Substitutions in a nanobody against a response regulator receiver protein

The target was a response regulator receiver protein from Methanomicrobiaceae.

Target sequence: MALILIVDDSQFQRTTISSILKKSGHEVIPAKGGVEGIELAIEKKPDLIILDLLMPEFDGFEVLKELKRKSVDIPVLIASADIQDTSHDLCMELGAADFINKPINHDKLTTAINRILGSRD

Starting nanobody, numbered sequentially along the chain: QVQLQESGGGLVQAGGSLRLSCAASGNISSNITDGWYRQAPGKEREFVAGIRKTVTAYADSVKGRFTISRDNAKNTVYLQMNSLKPEDTAVYYCAAFDYDVDEYYWGQGTQVTVSS

Predicted complex (target, then binder):
Amino acid sequence: MALILIVDDSQFQRTTISSILKKSGHEVIPAKGGVEGIELAIEKKPDLIILDLLMPEFDGFEVLKELKRKSVDIPVLIASADIQDTSHDLCMELGAADFINKPINHDKLTTAINRILGSRD
Amino acid sequence: QVQLQESGGGLVQAGGSLRLSCAASGNISSNITDGWYRQAPGKEREFVAGIRKTVTAYADSVKGRFTISRDNAKNTVYLQMNSLKPEDTAVYYCAAFDYDVDEYYWGQGTQVTVSS
Repeated sequence: MALILIVDDSQFQRTTISSILKKSGHEVIPAKGGVEGIELAIEKKPDLIILDLLMPEFDGFEVLKELKRKSVDIPVLIASADIQDTSHDLCMELGAADFINKPINHDKLTTAINRILGSRD
Repeated sequence: QVQLQESGGGLVQAGGSLRLSCAASGNISSNITDGWYRQAPGKEREFVAGIRKTVTAYADSVKGRFTISRDNAKNTVYLQMNSLKPEDTAVYYCAAFDYDVDEYYWGQGTQVTVSS
């Protein structure tokens, strides 16, 4: 039962992820891009951010950096189609909590969320 | 096909500086993430620094001393290493991931040796 912000420029992805989360009893806030995502993270203070890595103009790397600069202490789950060592290492050093590979399914998403939120104190 | 070639390694006294370069040849796209890694004898390879467009991050052991940058016109990534310590002695590797073709590239490495 968490408030989850989804930051992804794809309406298909936002709809797909939102459906999974709502069926699991979570509330969802969608954001179409990185700037809106940062604004909503500050305003709504969600329990978790699901962040697409590759977005036009202001991508997930820039979002991670900006959230860290603004001291926003909300765990970020990175979603990407194919993350290799350099992308993974950069995201983790920028403060990401974890990552999952697209395509996203119910089991992958639920497992990652439970690990991040279940281990918080 | 894309190839990465490191240069600029060598022997330097503690407290000194070196600048490593990683030049990419071939059709590498502009949609990439670059990284520098290092491996000391008997240790696992470790992340040193990464860059995506203007976003950079550094391992804690090098923050404030090392700077990563990229020259897009030359398809070259640099690692400026200042205030070098003997603990920085390692083979340094550059790596790049090209999101447009889903290809991962590694250089062959360049030796950096910091004498006390």

Nothing was measured experimentally; all structures and binding effects were computational predictions.

The first mutant carried A57D/Y99F, and its predicted binding was a large loss against the parent, meaning the best design so far, here the starting nanobody. In the parent, CDR2 residue Ala57 lay against target Glu93 and Leu94, while CDR3 residue Tyr99 contacted target Leu54 and hydrogen-bonded to Ser87. The mutant could not be placed reliably. A carboxylate beside Glu93 and removal of the tyrosine hydroxyl were both plausible causes.

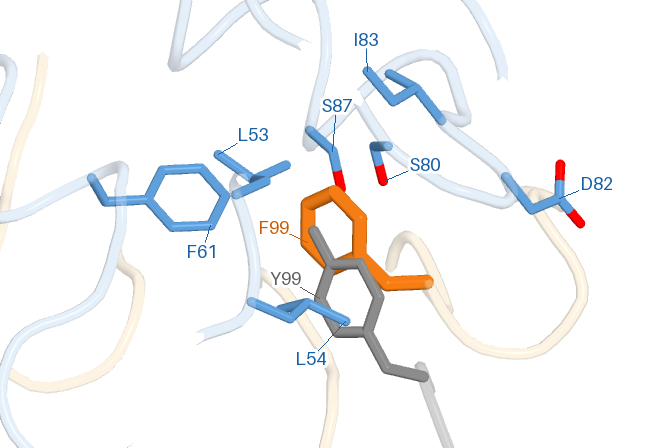
Y99F overlaid on the parent's pose near target Leu54, Asp82 and Ser87, with the old side chain gray, the new one orange and target residues blue. The close-ups each come from a single predicted structure, whose polar contacts are dashed; the text counts only contacts that most of the models share.

After A57V/Y99D, the binder was predicted to hold the target far more loosely than the parent did, and no dependable pose emerged. Valine added bulk against target Glu93 and Leu94, while aspartate removed the ring that met target Leu54 and put a negative charge near Asp82. Either could have been responsible.

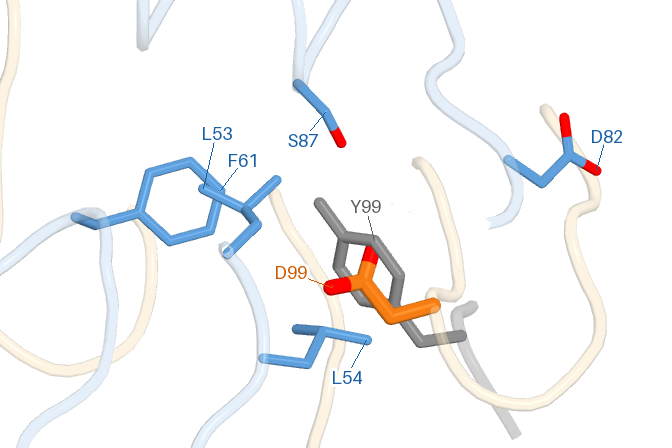
Y99D overlaid on the parent's pose, with target Leu54, Asp82 and Ser87.

Carrying G50R/R52G in CDR2, the nanobody was expected to bind about as well as the parent, which was retained. Binder Arg52 had formed a salt bridge with target Asp59 and leaned on Phe61, while Gly50 had grazed target Leu90. The mutant adopted a different pose, with Arg50 against target Val35 and paired with Glu36 and Glu57, and Gly52 only skimming target Val35 and Glu39. The tie therefore did not show that the original site tolerated these substitutions.

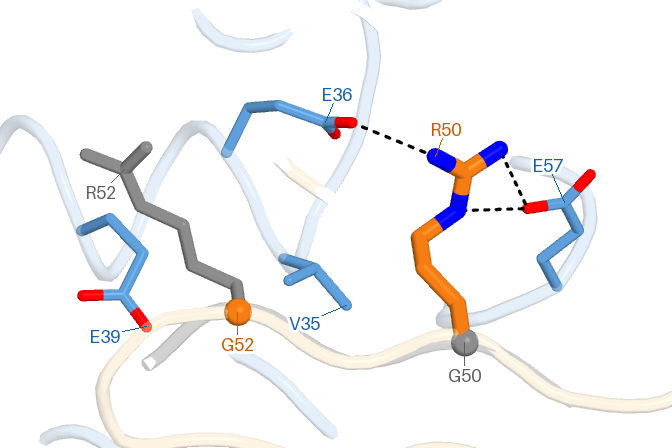
G50R/R52G with the parent overlaid on the new pose, beside target Val35, Glu36, Glu39 and Glu57.

The computed binding call for A57V alone was a large loss, and the mutant had no convincing pose. Binder Ala57 had fitted its methyl group against the target helix bearing Glu93 and Leu94, apparently with little room for a branched side chain. This substitution could by itself have accounted for the A57V/Y99D result.

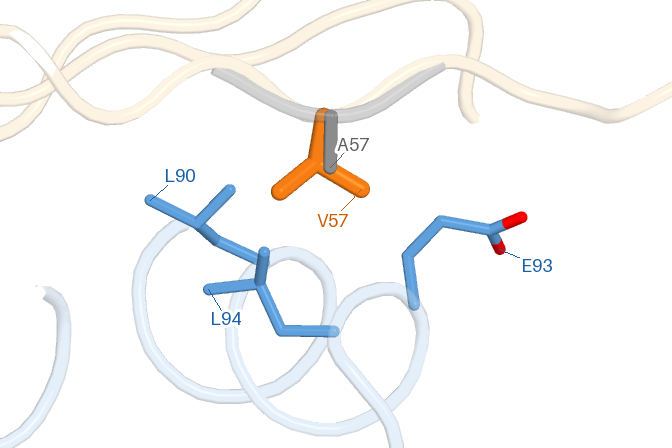
A57V overlaid on the parent's pose, with target Leu90, Glu93 and Leu94.

With N31R/A57T, the modelled hold on the target was much looser than the parent's. Binder Asn31, in CDR1, had made no consistent contact, and the mutant's placement was too uncertain to assign new ones. Threonine branches like valine, so crowding against target Glu93 and Leu94 was again plausible, although the new arginine could have contributed.

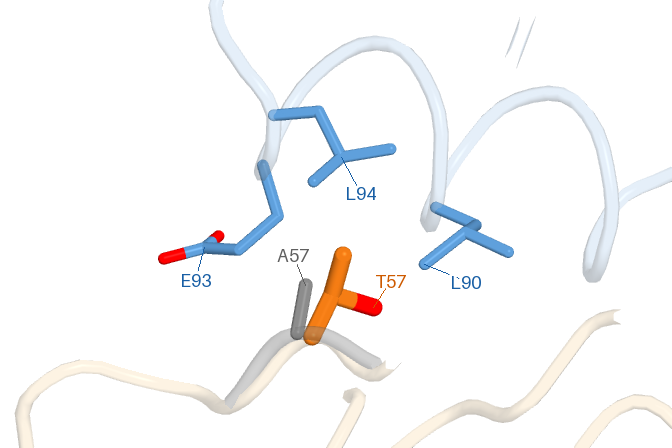
A57T overlaid on the parent's pose, with target Leu90, Glu93 and Leu94.

The CDR2 mutant A59V was predicted to be a stronger binder than the parent. Both alanine and valine made only glancing contact with target Glu93, so the contacts did not explain the gain. A59V was carried forward in the new parent.

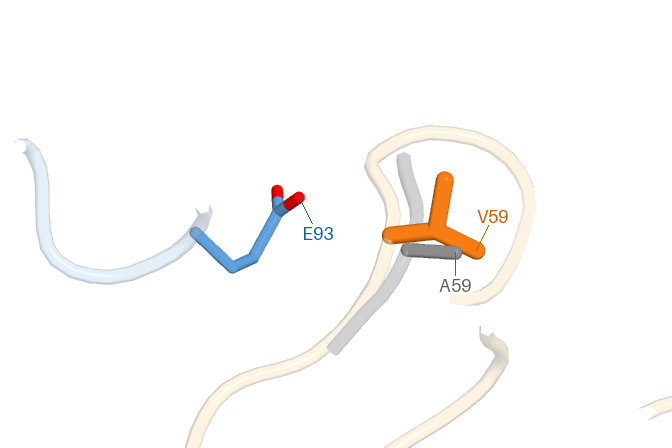
A59V beside target Glu93.

For R52K, the binding prediction was a large loss, with no reliable pose. Binder Arg52 had both paired with target Asp59 and rested against Phe61. Lysine preserved the positive charge, which suggested that this site also depended on arginine's reach or its flat guanidinium group, well suited to meeting a carboxylate beside an aromatic ring.

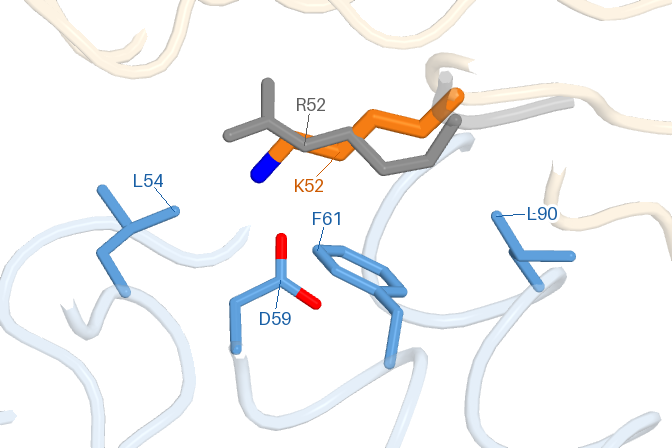
R52K overlaid on the parent's pose, with target Leu54, Asp59, Phe61 and Leu90.

After G35L in CDR1, the binder was expected to grip the target far less tightly than the parent. Binder Gly35 had just brushed target Thr86, and the mutant could not be positioned with confidence. Leucine may have filled space needed by the target helix or disturbed the nanobody's own packing.

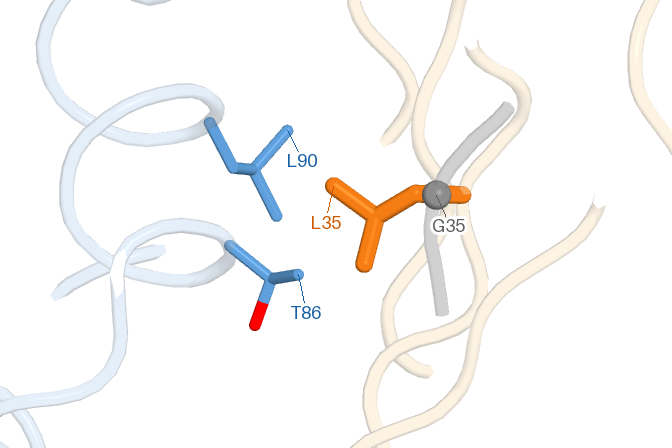
G35L near target Thr86 and Leu90.

Carrying Y58K/Y99L, the nanobody was computed to be a much weaker binder than the parent, and its pose was unresolved. Binder Tyr58, in CDR2, had only grazed target Glu93, whereas Tyr99 had engaged target Leu54 and Ser87. Leucine offered neither the ring nor the hydroxyl, a possible cause that could not be separated from the effect of Lys58.

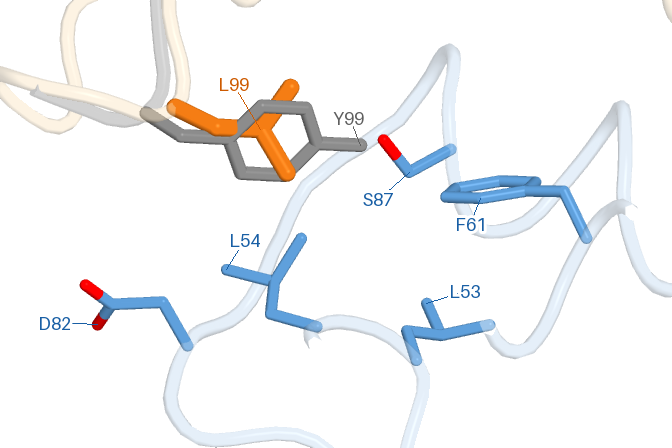
Y99L near target Leu54, Phe61, Asp82 and Ser87.

The predicted result for T33Y/G50L was a loss of binding strength. In the parent, CDR1 residue Thr33 sat against target Thr86, and binder Gly50 lay near target Leu90. The mutant took another pose, in which Tyr33 met target Leu54 and Ala81, and Leu50 lightly touched target Asp82 and Gln84. One or both larger side chains may have been too bulky for the original arrangement.

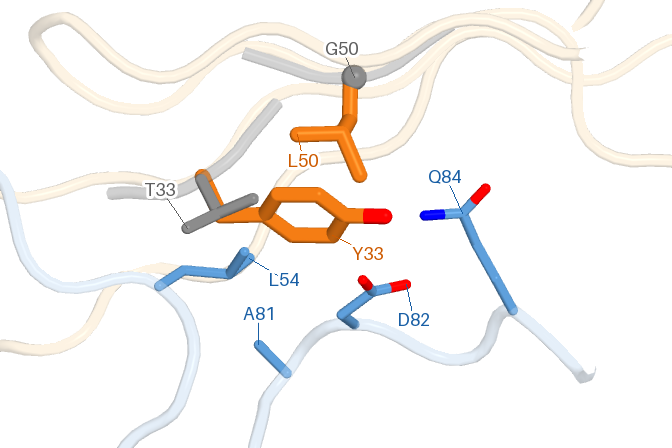
T33Y/G50L with the parent overlaid on the new pose, beside target Leu54, Ala81, Asp82 and Gln84.

After Y58G/F97G, the binder was predicted to hold the target more tightly than the parent did. CDR3 residue Phe97 had lain against target Asp82 and Gln84, whereas Gly97 only skimmed Gln84 and Thr86; binder position 58 stayed in marginal contact with target Glu93. Elsewhere, binder Thr33 gained a backbone hydrogen bond to target Thr86 and Val59 settled against target Glu93, although framework Tyr37 lost its bond to the Thr86 backbone. Removing one or both rings may have let neighbouring residues seat better. Both substitutions were carried forward.

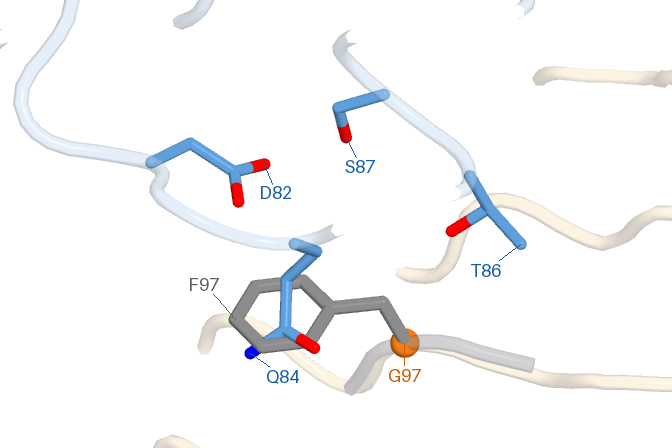
F97G with target Asp82, Gln84, Thr86 and Ser87.

With D98E/Y99R in CDR3, the nanobody was expected to be a weaker binder than the new parent. Binder position 98 grazed target Gln84 before and after. Arg99 kept the tyrosine's contact with target Leu54 but lost that with Asp82, forming no salt bridge despite the opposite charges. Binder Thr33 gained contact with target Ser87. The target loops seemed to suit a ring better than a flexible cation, though Y99R was not tested alone.

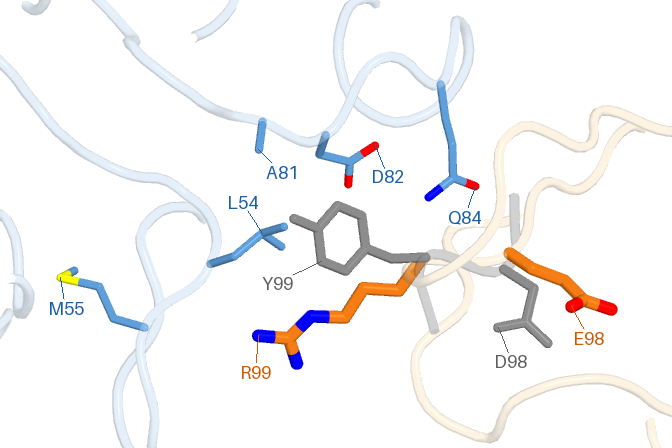
D98E/Y99R with target Leu54, Asp82 and Gln84.

The computed call for T33G/A95V was a large loss. Binder Thr33 had rested on target Thr86, bonded to it through the backbone and hydrogen-bonded to Ser87; glycine kept none of this. At the base of CDR3, Val95 made fuller contact with Thr86 than alanine had, while binder Tyr99 exchanged target Leu54 for Gln84. Losing the threonine's interactions was a likely contributor, but the pair left that unproven.

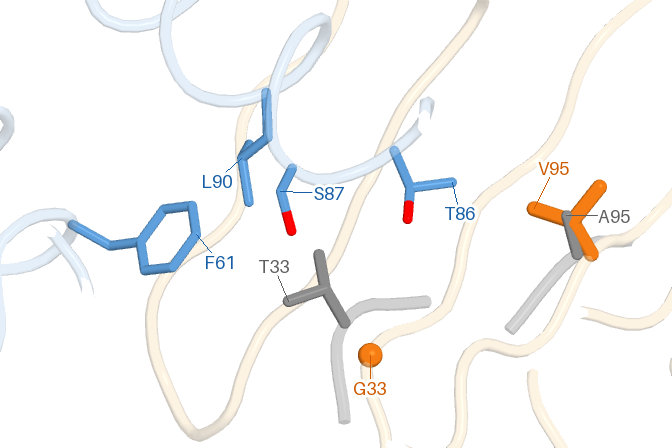
T33G/A95V with target Phe61, Thr86, Ser87 and Leu90.

Following K53V/E103I, the modelled grip was far looser than the parent's, and no trustworthy pose was found. CDR2 residue Lys53 had formed a salt bridge with target Asp59, while CDR3 residue Glu103 had scarcely reached target Gln84. Loss of the charge pair was the more obvious explanation, although neither substitution was isolated.

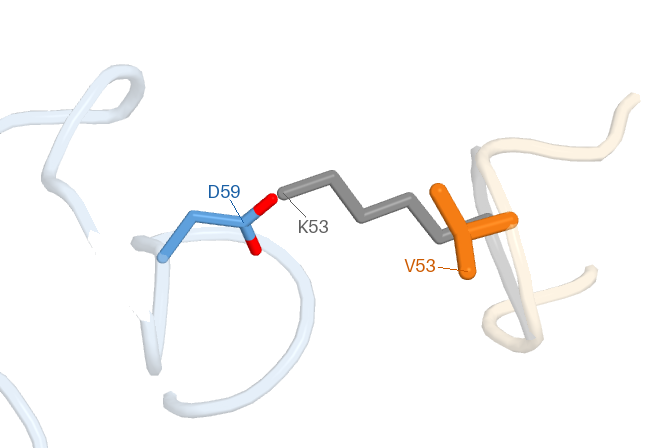
K53V overlaid on the parent's pose beside target Asp59.

Carrying A57V/G58Y, which restored the original tyrosine at 58, the nanobody was predicted to bind much more weakly than the parent. Binder Val57 kept target Glu93 and Leu94 and added Leu90, which framework Phe47 also reached; Tyr58, like glycine, only brushed Glu93. However, binder Thr33 lost its backbone bond to target Thr86, and Val59 no longer packed against Glu93. Together with the single A57V result, this suggested that extra bulk here shifted the binder out of register.

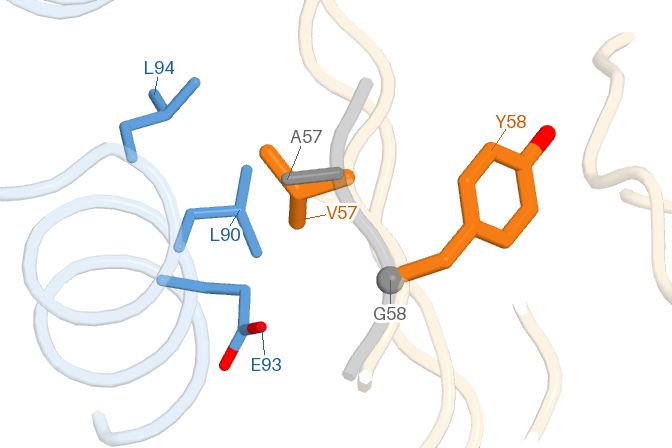
A57V/G58Y with target Leu90, Glu93 and Leu94.

The binding prediction for A95T/D102G was a gain. Binder Ala95 had hardly reached target Thr86, whereas Thr95 hydrogen-bonded to it. CDR3 residue Asp102 had grazed target Gln84, and glycine made no steady contact. Binder Tyr37 regained its bond to the Thr86 backbone, Phe47 met target Leu90 and Tyr99 added target Gln84, while Thr33 lost its backbone bond to Thr86. The new hydroxyl and the removal of a negative charge near an acidic surface could each have helped. Both substitutions passed into the parent.

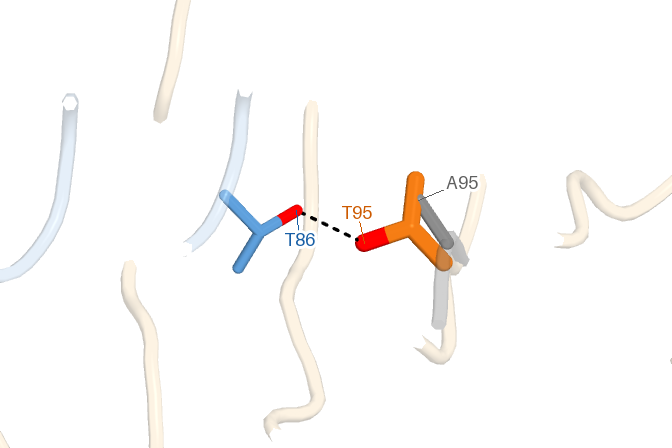
A95T beside target Thr86.

After G97R/Y99G, the binder was computed to hold on far more loosely than the parent did. Binder Tyr99 had contacted target Leu54, Asp82 and Gln84 and hydrogen-bonded to Asp82 and Ser87, all of which disappeared with glycine. Arg97 made fuller contact with Gln84 than Gly97 had, and binder Thr33 gained a bond to Ser87, but Tyr37 lost its bonds to the target backbone at Asp85 and Thr86. The new contacts apparently could not replace those lost.

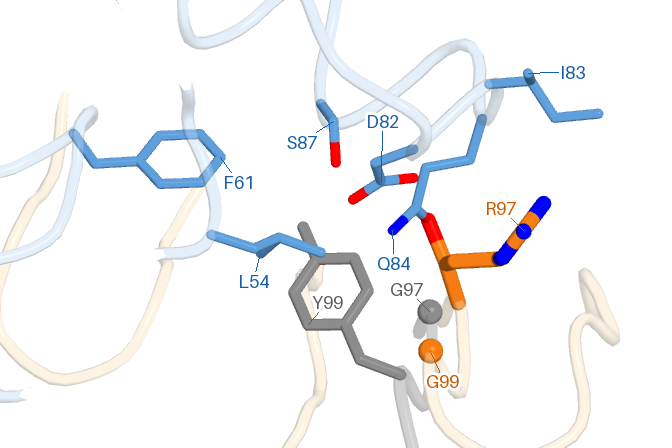
G97R/Y99G with target Leu54, Asp82, Gln84 and Ser87.

With G50V/R52L, the nanobody was expected to be a far weaker binder than the parent, and it had no credible pose. Leucine could not reproduce the salt bridge from binder Arg52 to target Asp59, and valine added bulk where Gly50 had approached target Leu90. Either might have unseated the binder.

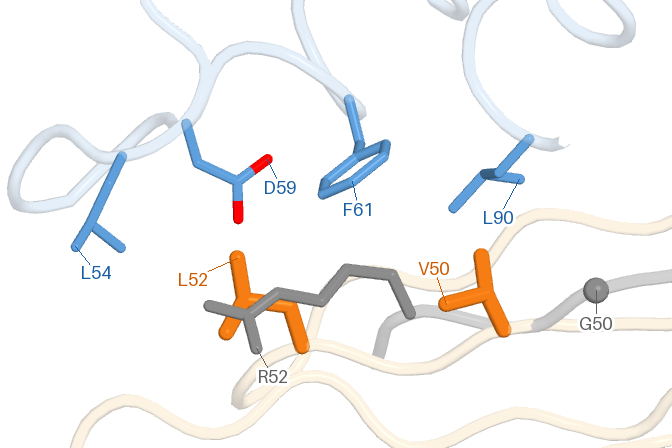
G50V/R52L with target Leu54, Asp59, Phe61 and Leu90.

The best design overall carried Y58G/A59V/A95T/F97G/D102G. It was predicted to bind far better than the starting nanobody, with a confidently modelled interface.

Final sequence: QVQLQESGGGLVQAGGSLRLSCAASGNISSNITDGWYRQAPGKEREFVAGIRKTVTAGVDSVKGRFTISRDNAKNTVYLQMNSLKPEDTAVYYCTAGDYDVGEYYWGQGTQVTVSS

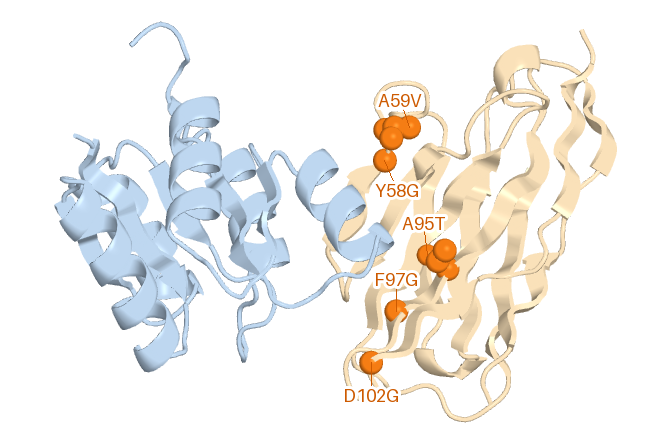
The final complex, with the target pale blue, the binder pale orange and side chains that differ from the start as orange spheres.

Overall, the predictions favored a binder that surrounded target Thr86 with hydroxyl-bearing side chains. Binder Thr33 lay against it, Thr95 and Tyr104 hydrogen-bonded to it, and Tyr37 bonded to its backbone as well as to target Asp89 and the Asp85 backbone. Binder Tyr99 supplied a ring for the adjacent target loops and hydrogen bonds to Asp82 and Ser87; every mutant replacing it fared worse, though each carried a second substitution. Arginine was preferred at binder position 52, spanning target Asp59 and Phe61. Nonpolar binder residues Phe47, Val55, Ala57 and Val59 covered the target helices, with alanine the only residue tried that suited position 57.

The predictions disfavored branched or acidic residues at binder position 57, leucine at 35 and even lysine at 52, while larger residues at 50 always accompanied a changed or uncertain pose. Paired substitutions also argued for caution in replacing Thr33 or Lys53, although the Lys53 salt bridge was absent from the final interface. Glycine at binder positions 58, 97 and 102 was compatible with stronger predicted binding, suggesting that the target favored well-seated polar contacts over added bulk.